Researcher: The target is a GNAT family acetyltransferase from the Microgenomates group.

Target sequence: MDILYKVTKELDFEQMVDILYETKCLRHPKKRKIYKAAIEKAFQNSQFVVSAWHGTELAGFARVLTDESLYASIWNFMVSPKYQKKGIGKQLINKCLEKYPKLNFFLFAGDNSADFYRKMGFEIHPHGMNLKKGPDVCVIYN

Starting binder: SSSEEDEEEDEKNFVLLMIYFKKEVKKADSKEAKQEAYNETVAIARDIGRSPRMIRKLKRAMREYLKNN

Co-folded model of the target and the binder:
Amino acid sequence: MDILYKVTKELDFEQMVDILYETKCLRHPKKRKIYKAAIEKAFQNSQFVVSAWHGTELAGFARVLTDESLYASIWNFMVSPKYQKKGIGKQLINKCLEKYPKLNFFLFAGDNSADFYRKMGFEIHPHGMNLKKGPDVCVIYN
Amino acid sequence: SSSEEDEEEDEKNFVLLMIYFKKEVKKADSKEAKQEAYNETVAIARDIGRSPRMIRKLKRAMREYLKNN
Repeated sequence: MDILYKVTKELDFEQMVDILYETKCLRHPKKRKIYKAAIEKAFQNSQFVVSAWHGTELAGFARVLTDESLYASIWNFMVSPKYQKKGIGKQLINKCLEKYPKLNFFLFAGDNSADFYRKMGFEIHPHGMNLKKGPDVCVIYN
Repeated sequence: SSSEEDEEEDEKNFVLLMIYFKKEVKKADSKEAKQEAYNETVAIARDIGRSPRMIRKLKRAMREYLKNN
């Protein structure tokens, strides 16, 4: 299986939104258009965006928010269910880490992904705090 | 749902609707296309929002945005 990794903000956001609905990150079908617009803006405002492709088919993606000095955070990391368990997720995360090899990385992990991140060197941070004031678009867990 | 919950939901939808509208206006290549973006955004708001107050606020904000865009 030939997977091409791209560092670009020019993504197929229709495919991305389809993946996000399939994985239950997005939930309200009537809000698809305004969710897509918010996601497009979030990716445009991210300092680093990586995606994985099988031909023209989007297989996975991740975005990094960073001050490029102290900290980086990974958001909206997802691998399409069709392409899971093939090392694509590890490659996507590694490309984020390789881009900023001297920064401290932060993310929120879902219940089923903690072991994946531990194997990559992440540790549980016991003091995370969440204040939900903005619109609910995607779940915050990767 | 209480009126406080409805107002909070309206405010969150207002944020998303303005993001959508600004994106569509930036893509537009004519005054007609900008008017279509306005009308479509109102239609979406009516389909998902239930507050006439929120729709009036949205219309006011969109008109203000178009003065400079």

Modeller: All the structures and outcomes here are computed predictions about the binding interface, not measurements.

Researcher: Would L16→I, I19→V and I44→F together help or hurt the predicted interaction with the target?

Modeller: Hurt, badly. In the binder's first helix, L16 nestles against target I34, Y35, P135 and V137, and I19 against A37 and K41. Its second helix brings I44 against target K33. The replacements stay hydrophobic but change shape, and the variant has no reliable placement on the target. Poorer fit is plausible, though no single replacement can be blamed.

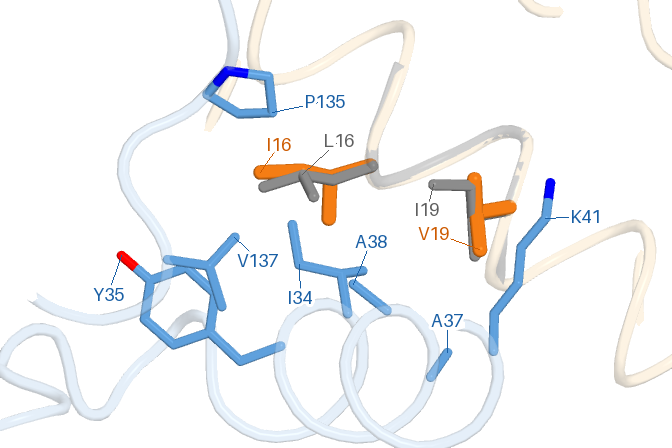
L16→I and I19→V overlaid on the parent's pose near target I34, Y35, A37 and P135, with old side chains gray, new ones orange and target residues blue. Here and below, any dashes link polar atoms that lie close in one sampled model; the description keeps to bonds found in a majority of the models.

Researcher: Weaker or stronger in the model: the binder with I48→K?

Modeller: Much weaker. I48, in the second helix, lies against target K30 and K31, and with lysine the binding position becomes uncertain. A lysine has a greasy stem beneath its charged tip, so those target residues may prefer a hydrophobic neighbour.

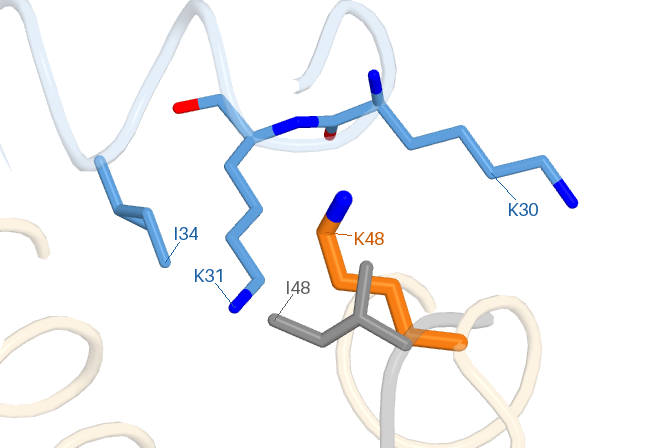
I48→K overlaid on the parent's pose beside target K30, K31 and I34.

Researcher: Is the L66→I variant predicted to strengthen or weaken binding?

Modeller: To weaken it greatly. L66 sits in the third helix with no lasting target contact, so the contacts don't explain why the variant lacks a dependable pose. Isoleucine suits helices less well than leucine and might disturb the binder's own packing.

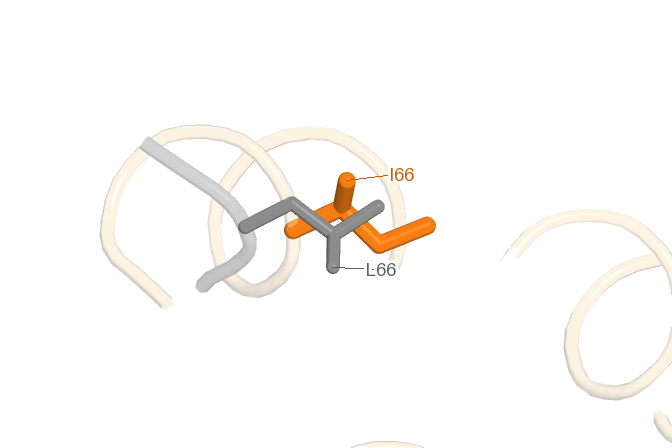
L66→I, with no target residue near enough to draw.

Researcher: Assess whether K12→F, Y20→Q and D47→E together damage predicted binding.

Modeller: They do, severely. In the parent sequence, K12 rests on the target loop at G134 and P135, Y20 covers target K33, I34 and A37, and D47 grazes target K30. The variant finds no convincing placement. Losing Y20's broad ring or crowding the loop with phenylalanine could matter, but this step can't separate the replacements.

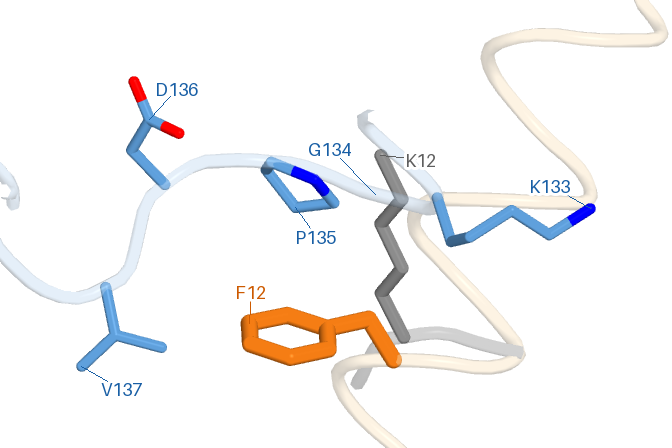
K12→F beside the target stretch from K133 to V137.

Researcher: Would I44→K help or hurt the modelled interaction?

Modeller: Hurt, by a lot, and the pose becomes unreliable. Lysine replaces a compact hydrophobic contact on target K33 with a flexible chain of like charge. Phenylalanine here also fared badly, though alongside other replacements, so shape may matter as well.

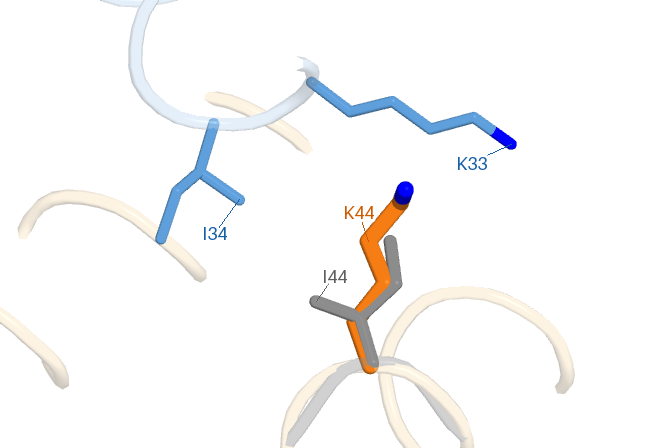
I44→K overlaid on the parent's pose near target K33 and I34.

Researcher: Weaker or stronger, as predicted: the binder with D47→N?

Modeller: Far weaker. D47, in the second helix, only brushes target K30, yet asparagine leaves the binder without a clear docking position. It keeps the size and removes the charge, which suggests that attraction to this lysine-rich patch counts even without close contact.

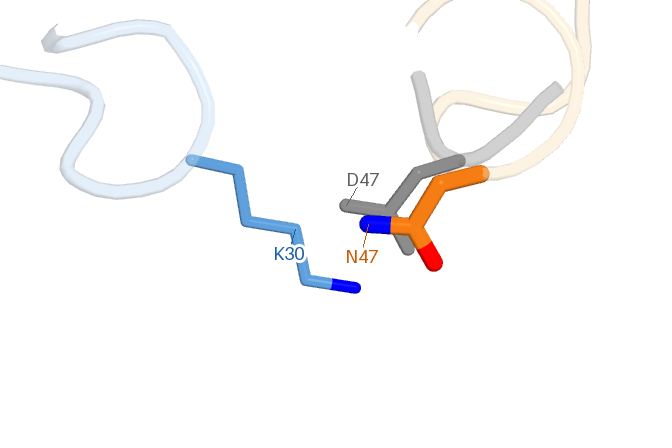
D47→N overlaid on the parent's pose near target K30.

Researcher: Is D47→Y predicted to strengthen or weaken binding?

Modeller: To weaken it sharply. A ring could in principle lie along target K30, but no trustworthy pose emerges. Tyrosine and asparagine both remove the negative charge, the likeliest common cause.

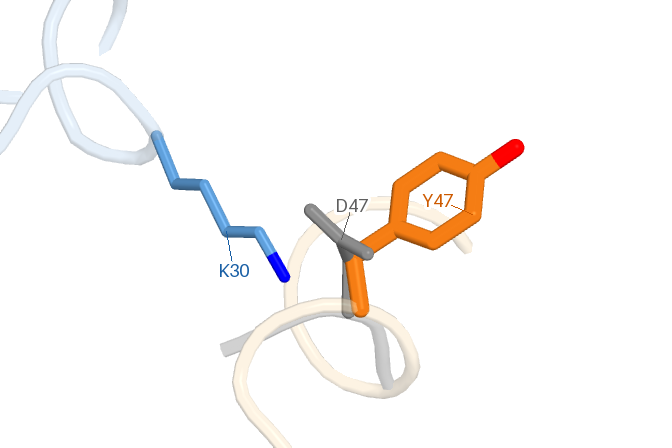
D47→Y overlaid on the parent's pose beside target K30.

Researcher: Assess whether I48→H damages computed binding.

Modeller: It does, heavily, and the model cannot place the binder with confidence. Histidine's flat, polar ring is probably a poor substitute for isoleucine against the stems of target K30 and K31.

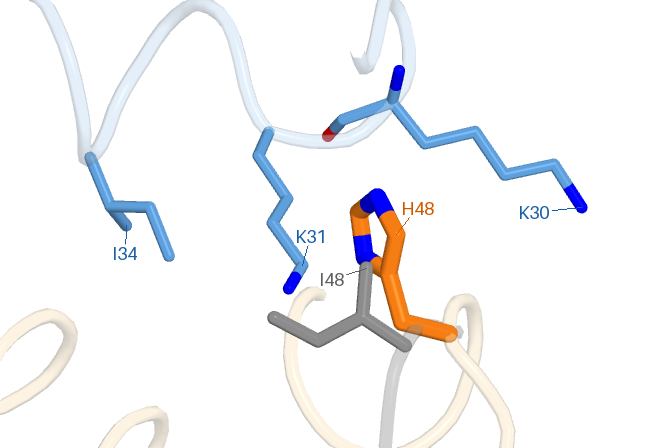
I48→H overlaid on the parent's pose near target K30, K31 and I34.

Researcher: Would D47→E alone help or hurt the predicted interaction?

Modeller: Help. Glutamate keeps the charge and reaches one carbon farther, turning a glancing touch on target K30 into real packing. The earlier loss with this replacement therefore seems to involve K12→F, Y20→Q or both. The E47 variant becomes the parent sequence.

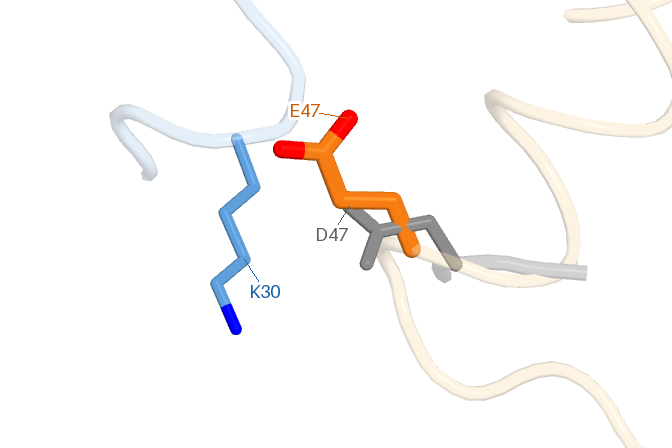
D47→E beside target K30.

Researcher: Weaker or stronger in the model: the binder with N13→D?

Modeller: Stronger. N13, in the first helix, hydrogen-bonds to target K31. Aspartate packs against that lysine and forms a salt bridge with it, so the gain probably comes from adding a complementary charge without adding bulk. D13 joins E47 in the parent sequence.

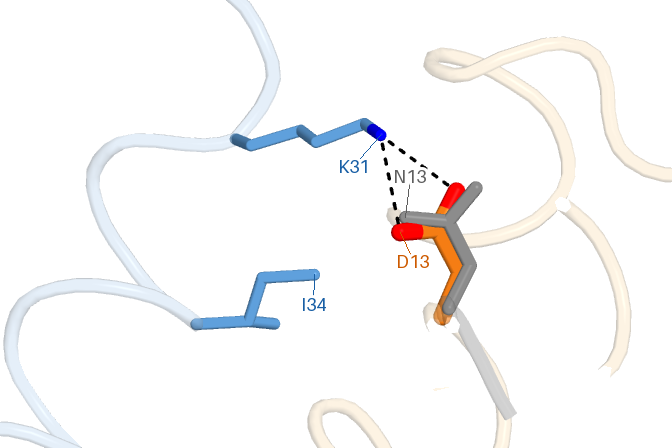
N13→D near target K31 and I34.

Researcher: Is the variant with E11→R, E32→A and E47→D predicted to strengthen or weaken binding?

Modeller: To strengthen it. Binder positions 11 and 32, in the first and second helices, make no consistent target contact before or after. E47 only skims target K30 in this parent, while the restored aspartate packs on it, so that contact apparently depends on context more than length. Alanine might steady its helix, but no replacement can be credited alone. All three carry forward.

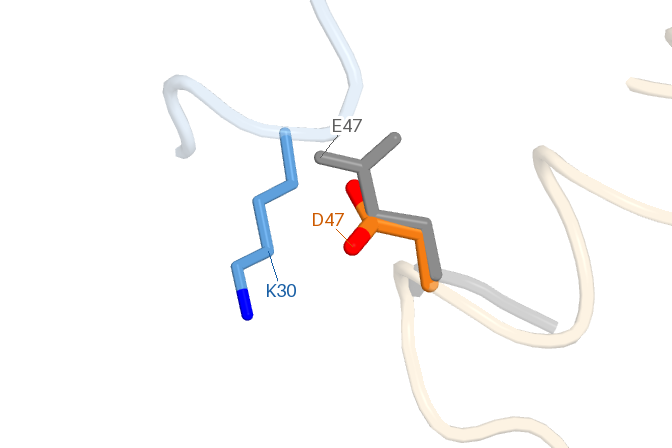
E47→D beside target K30.

Researcher: Assess whether Y20→F damages predicted binding.

Modeller: It doesn't; predicted binding stays about level. Phenylalanine covers target K33, I34 and A37 just as tyrosine does, suggesting that the ring does the work and the hydroxyl adds little. The parent sequence keeps Y20.

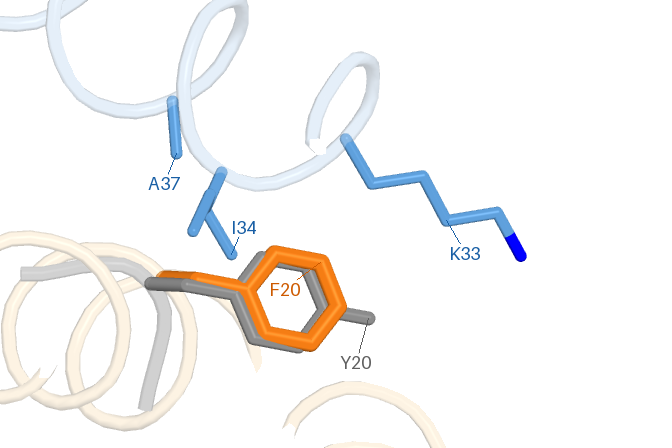
Y20→F with target K33, I34 and A37.

Researcher: Would L17→E help or hurt the modelled interaction?

Modeller: Hurt. L17, in the first helix, leans on target I34. Glutamate still touches it, but brings a charge to a hydrophobic side chain that cannot pair with it. Acid seems useful only where it has a suitable partner.

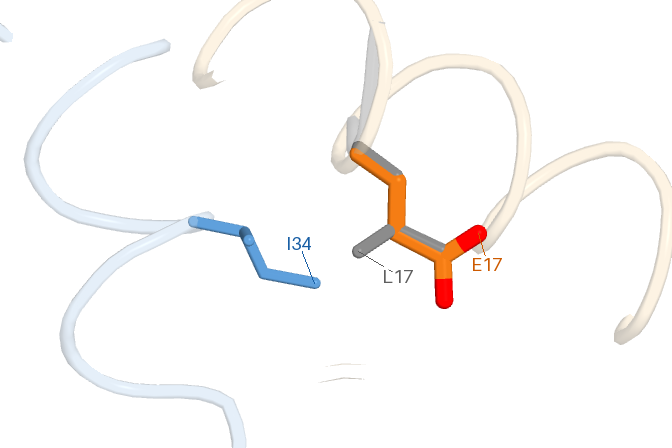
L17→E beside target I34.

Researcher: Weaker or stronger, as predicted: the binder with D13→N?

Modeller: Much weaker. The amide cannot make aspartate's salt bridge with target K31, and the pose is no longer dependable. This agrees with the gain from the opposite replacement and points again to charge.

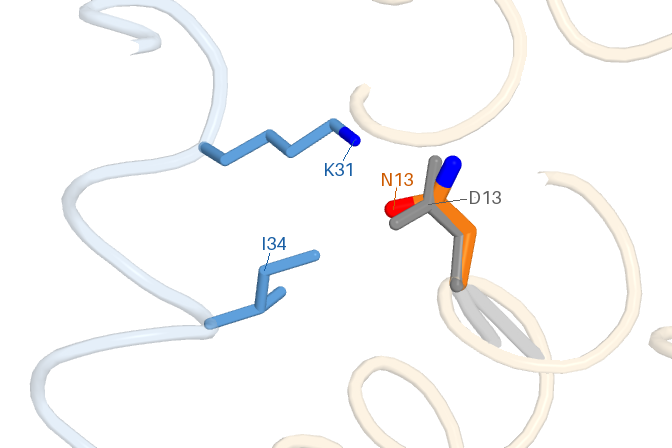
D13→N overlaid on the parent's pose near target K31 and I34.

Researcher: Is I48→R predicted to strengthen or weaken binding?

Modeller: To weaken it drastically, leaving no credible placement. Like lysine, arginine gives up isoleucine's compact hydrophobic surface against target K30 and K31, and its positive charge may add repulsion.

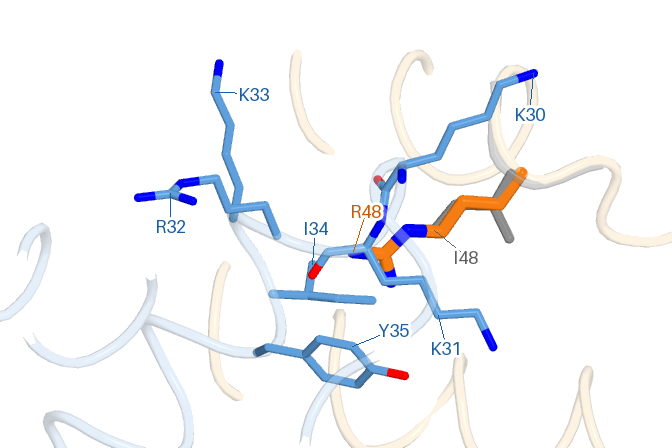
I48→R overlaid on the parent's pose beside target K30 through Y35.

Researcher: Assess whether I48→M damages computed binding.

Modeller: It does, though less than the polar replacements there. Methionine keeps target K30 and K31 and also reaches I34, while binder D47 gains a backbone hydrogen bond with K30. However, binder I19 loses its contact with target A38. The longer, more flexible chain may shift how the binder sits, so added contacts need not mean a better fit.

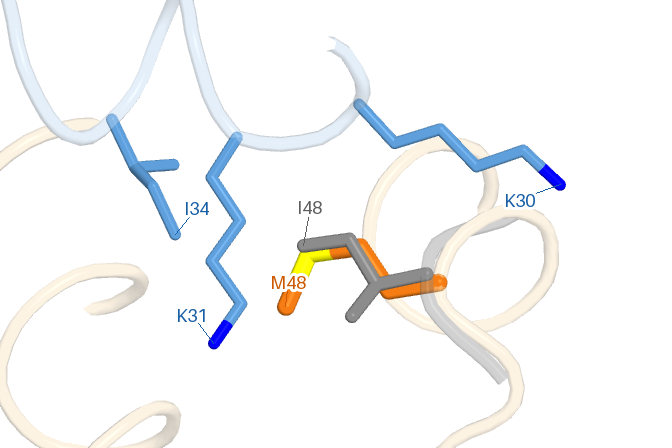
I48→M with target K30, K31 and I34.

Researcher: Would I48→E help or hurt the predicted interaction?

Modeller: Hurt, greatly. Glutamate touches target K31 but loses K30, and binder D13 stops packing on K31. Since both charges fare badly at position 48, it seems to need hydrophobic shape despite the lysines around it.

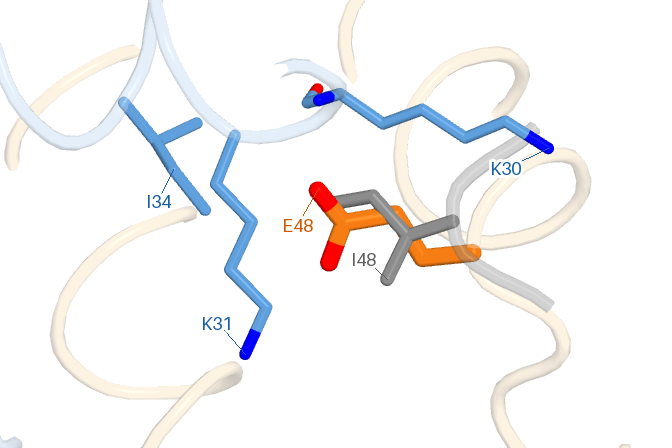
I48→E near target K30, K31 and I34.

Researcher: Which design is best overall?

Modeller: The parent sequence carrying E11→R, N13→D and E32→A, with position 47 back at aspartate. It is predicted to bind far better than the start, and its modelled interface is confident.

Final binder: SSSEEDEEEDRKDFVLLMIYFKKEVKKADSKAAKQEAYNETVAIARDIGRSPRMIRKLKRAMREYLKNN

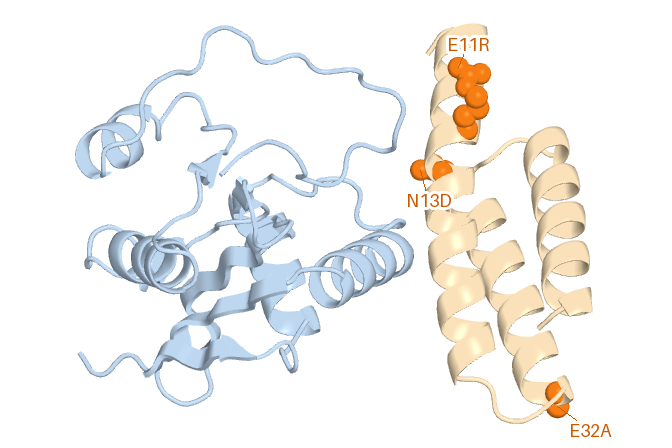
The whole final complex, with the target pale blue, the binder pale orange and side chains that differ from the start as orange spheres.

Researcher: What does this target want from a binder?

Modeller: The predictions favor a hydrophobic centre bordered by well-placed charges. In the binder's first helix, L16 and L17 meet target I34, L16 also reaches Y35, P135 and V137, and I19 lies on A37 and A38. Position 20 takes tyrosine or phenylalanine equally well. In the second helix, isoleucine is favored at 44, against target K33 and I34, and at 48, against K30 and K31.

Negative charge is favored at binder position 13, where aspartate pairs with target K31, and at 47, where either acid can serve near K30. The final model also has salt bridges from binder E9 to target K31, binder E40 to target K33 and binder K23 to target E40, with binder K12 and V15 resting on target P135. None of these is tested alone.

The predictions argue against neutralizing positions 13 or 47, putting glutamate at 17 or lysine at 44, and giving 48 a polar or longer side chain. They also favor keeping L66, since even a conservative replacement away from the interface can be costly.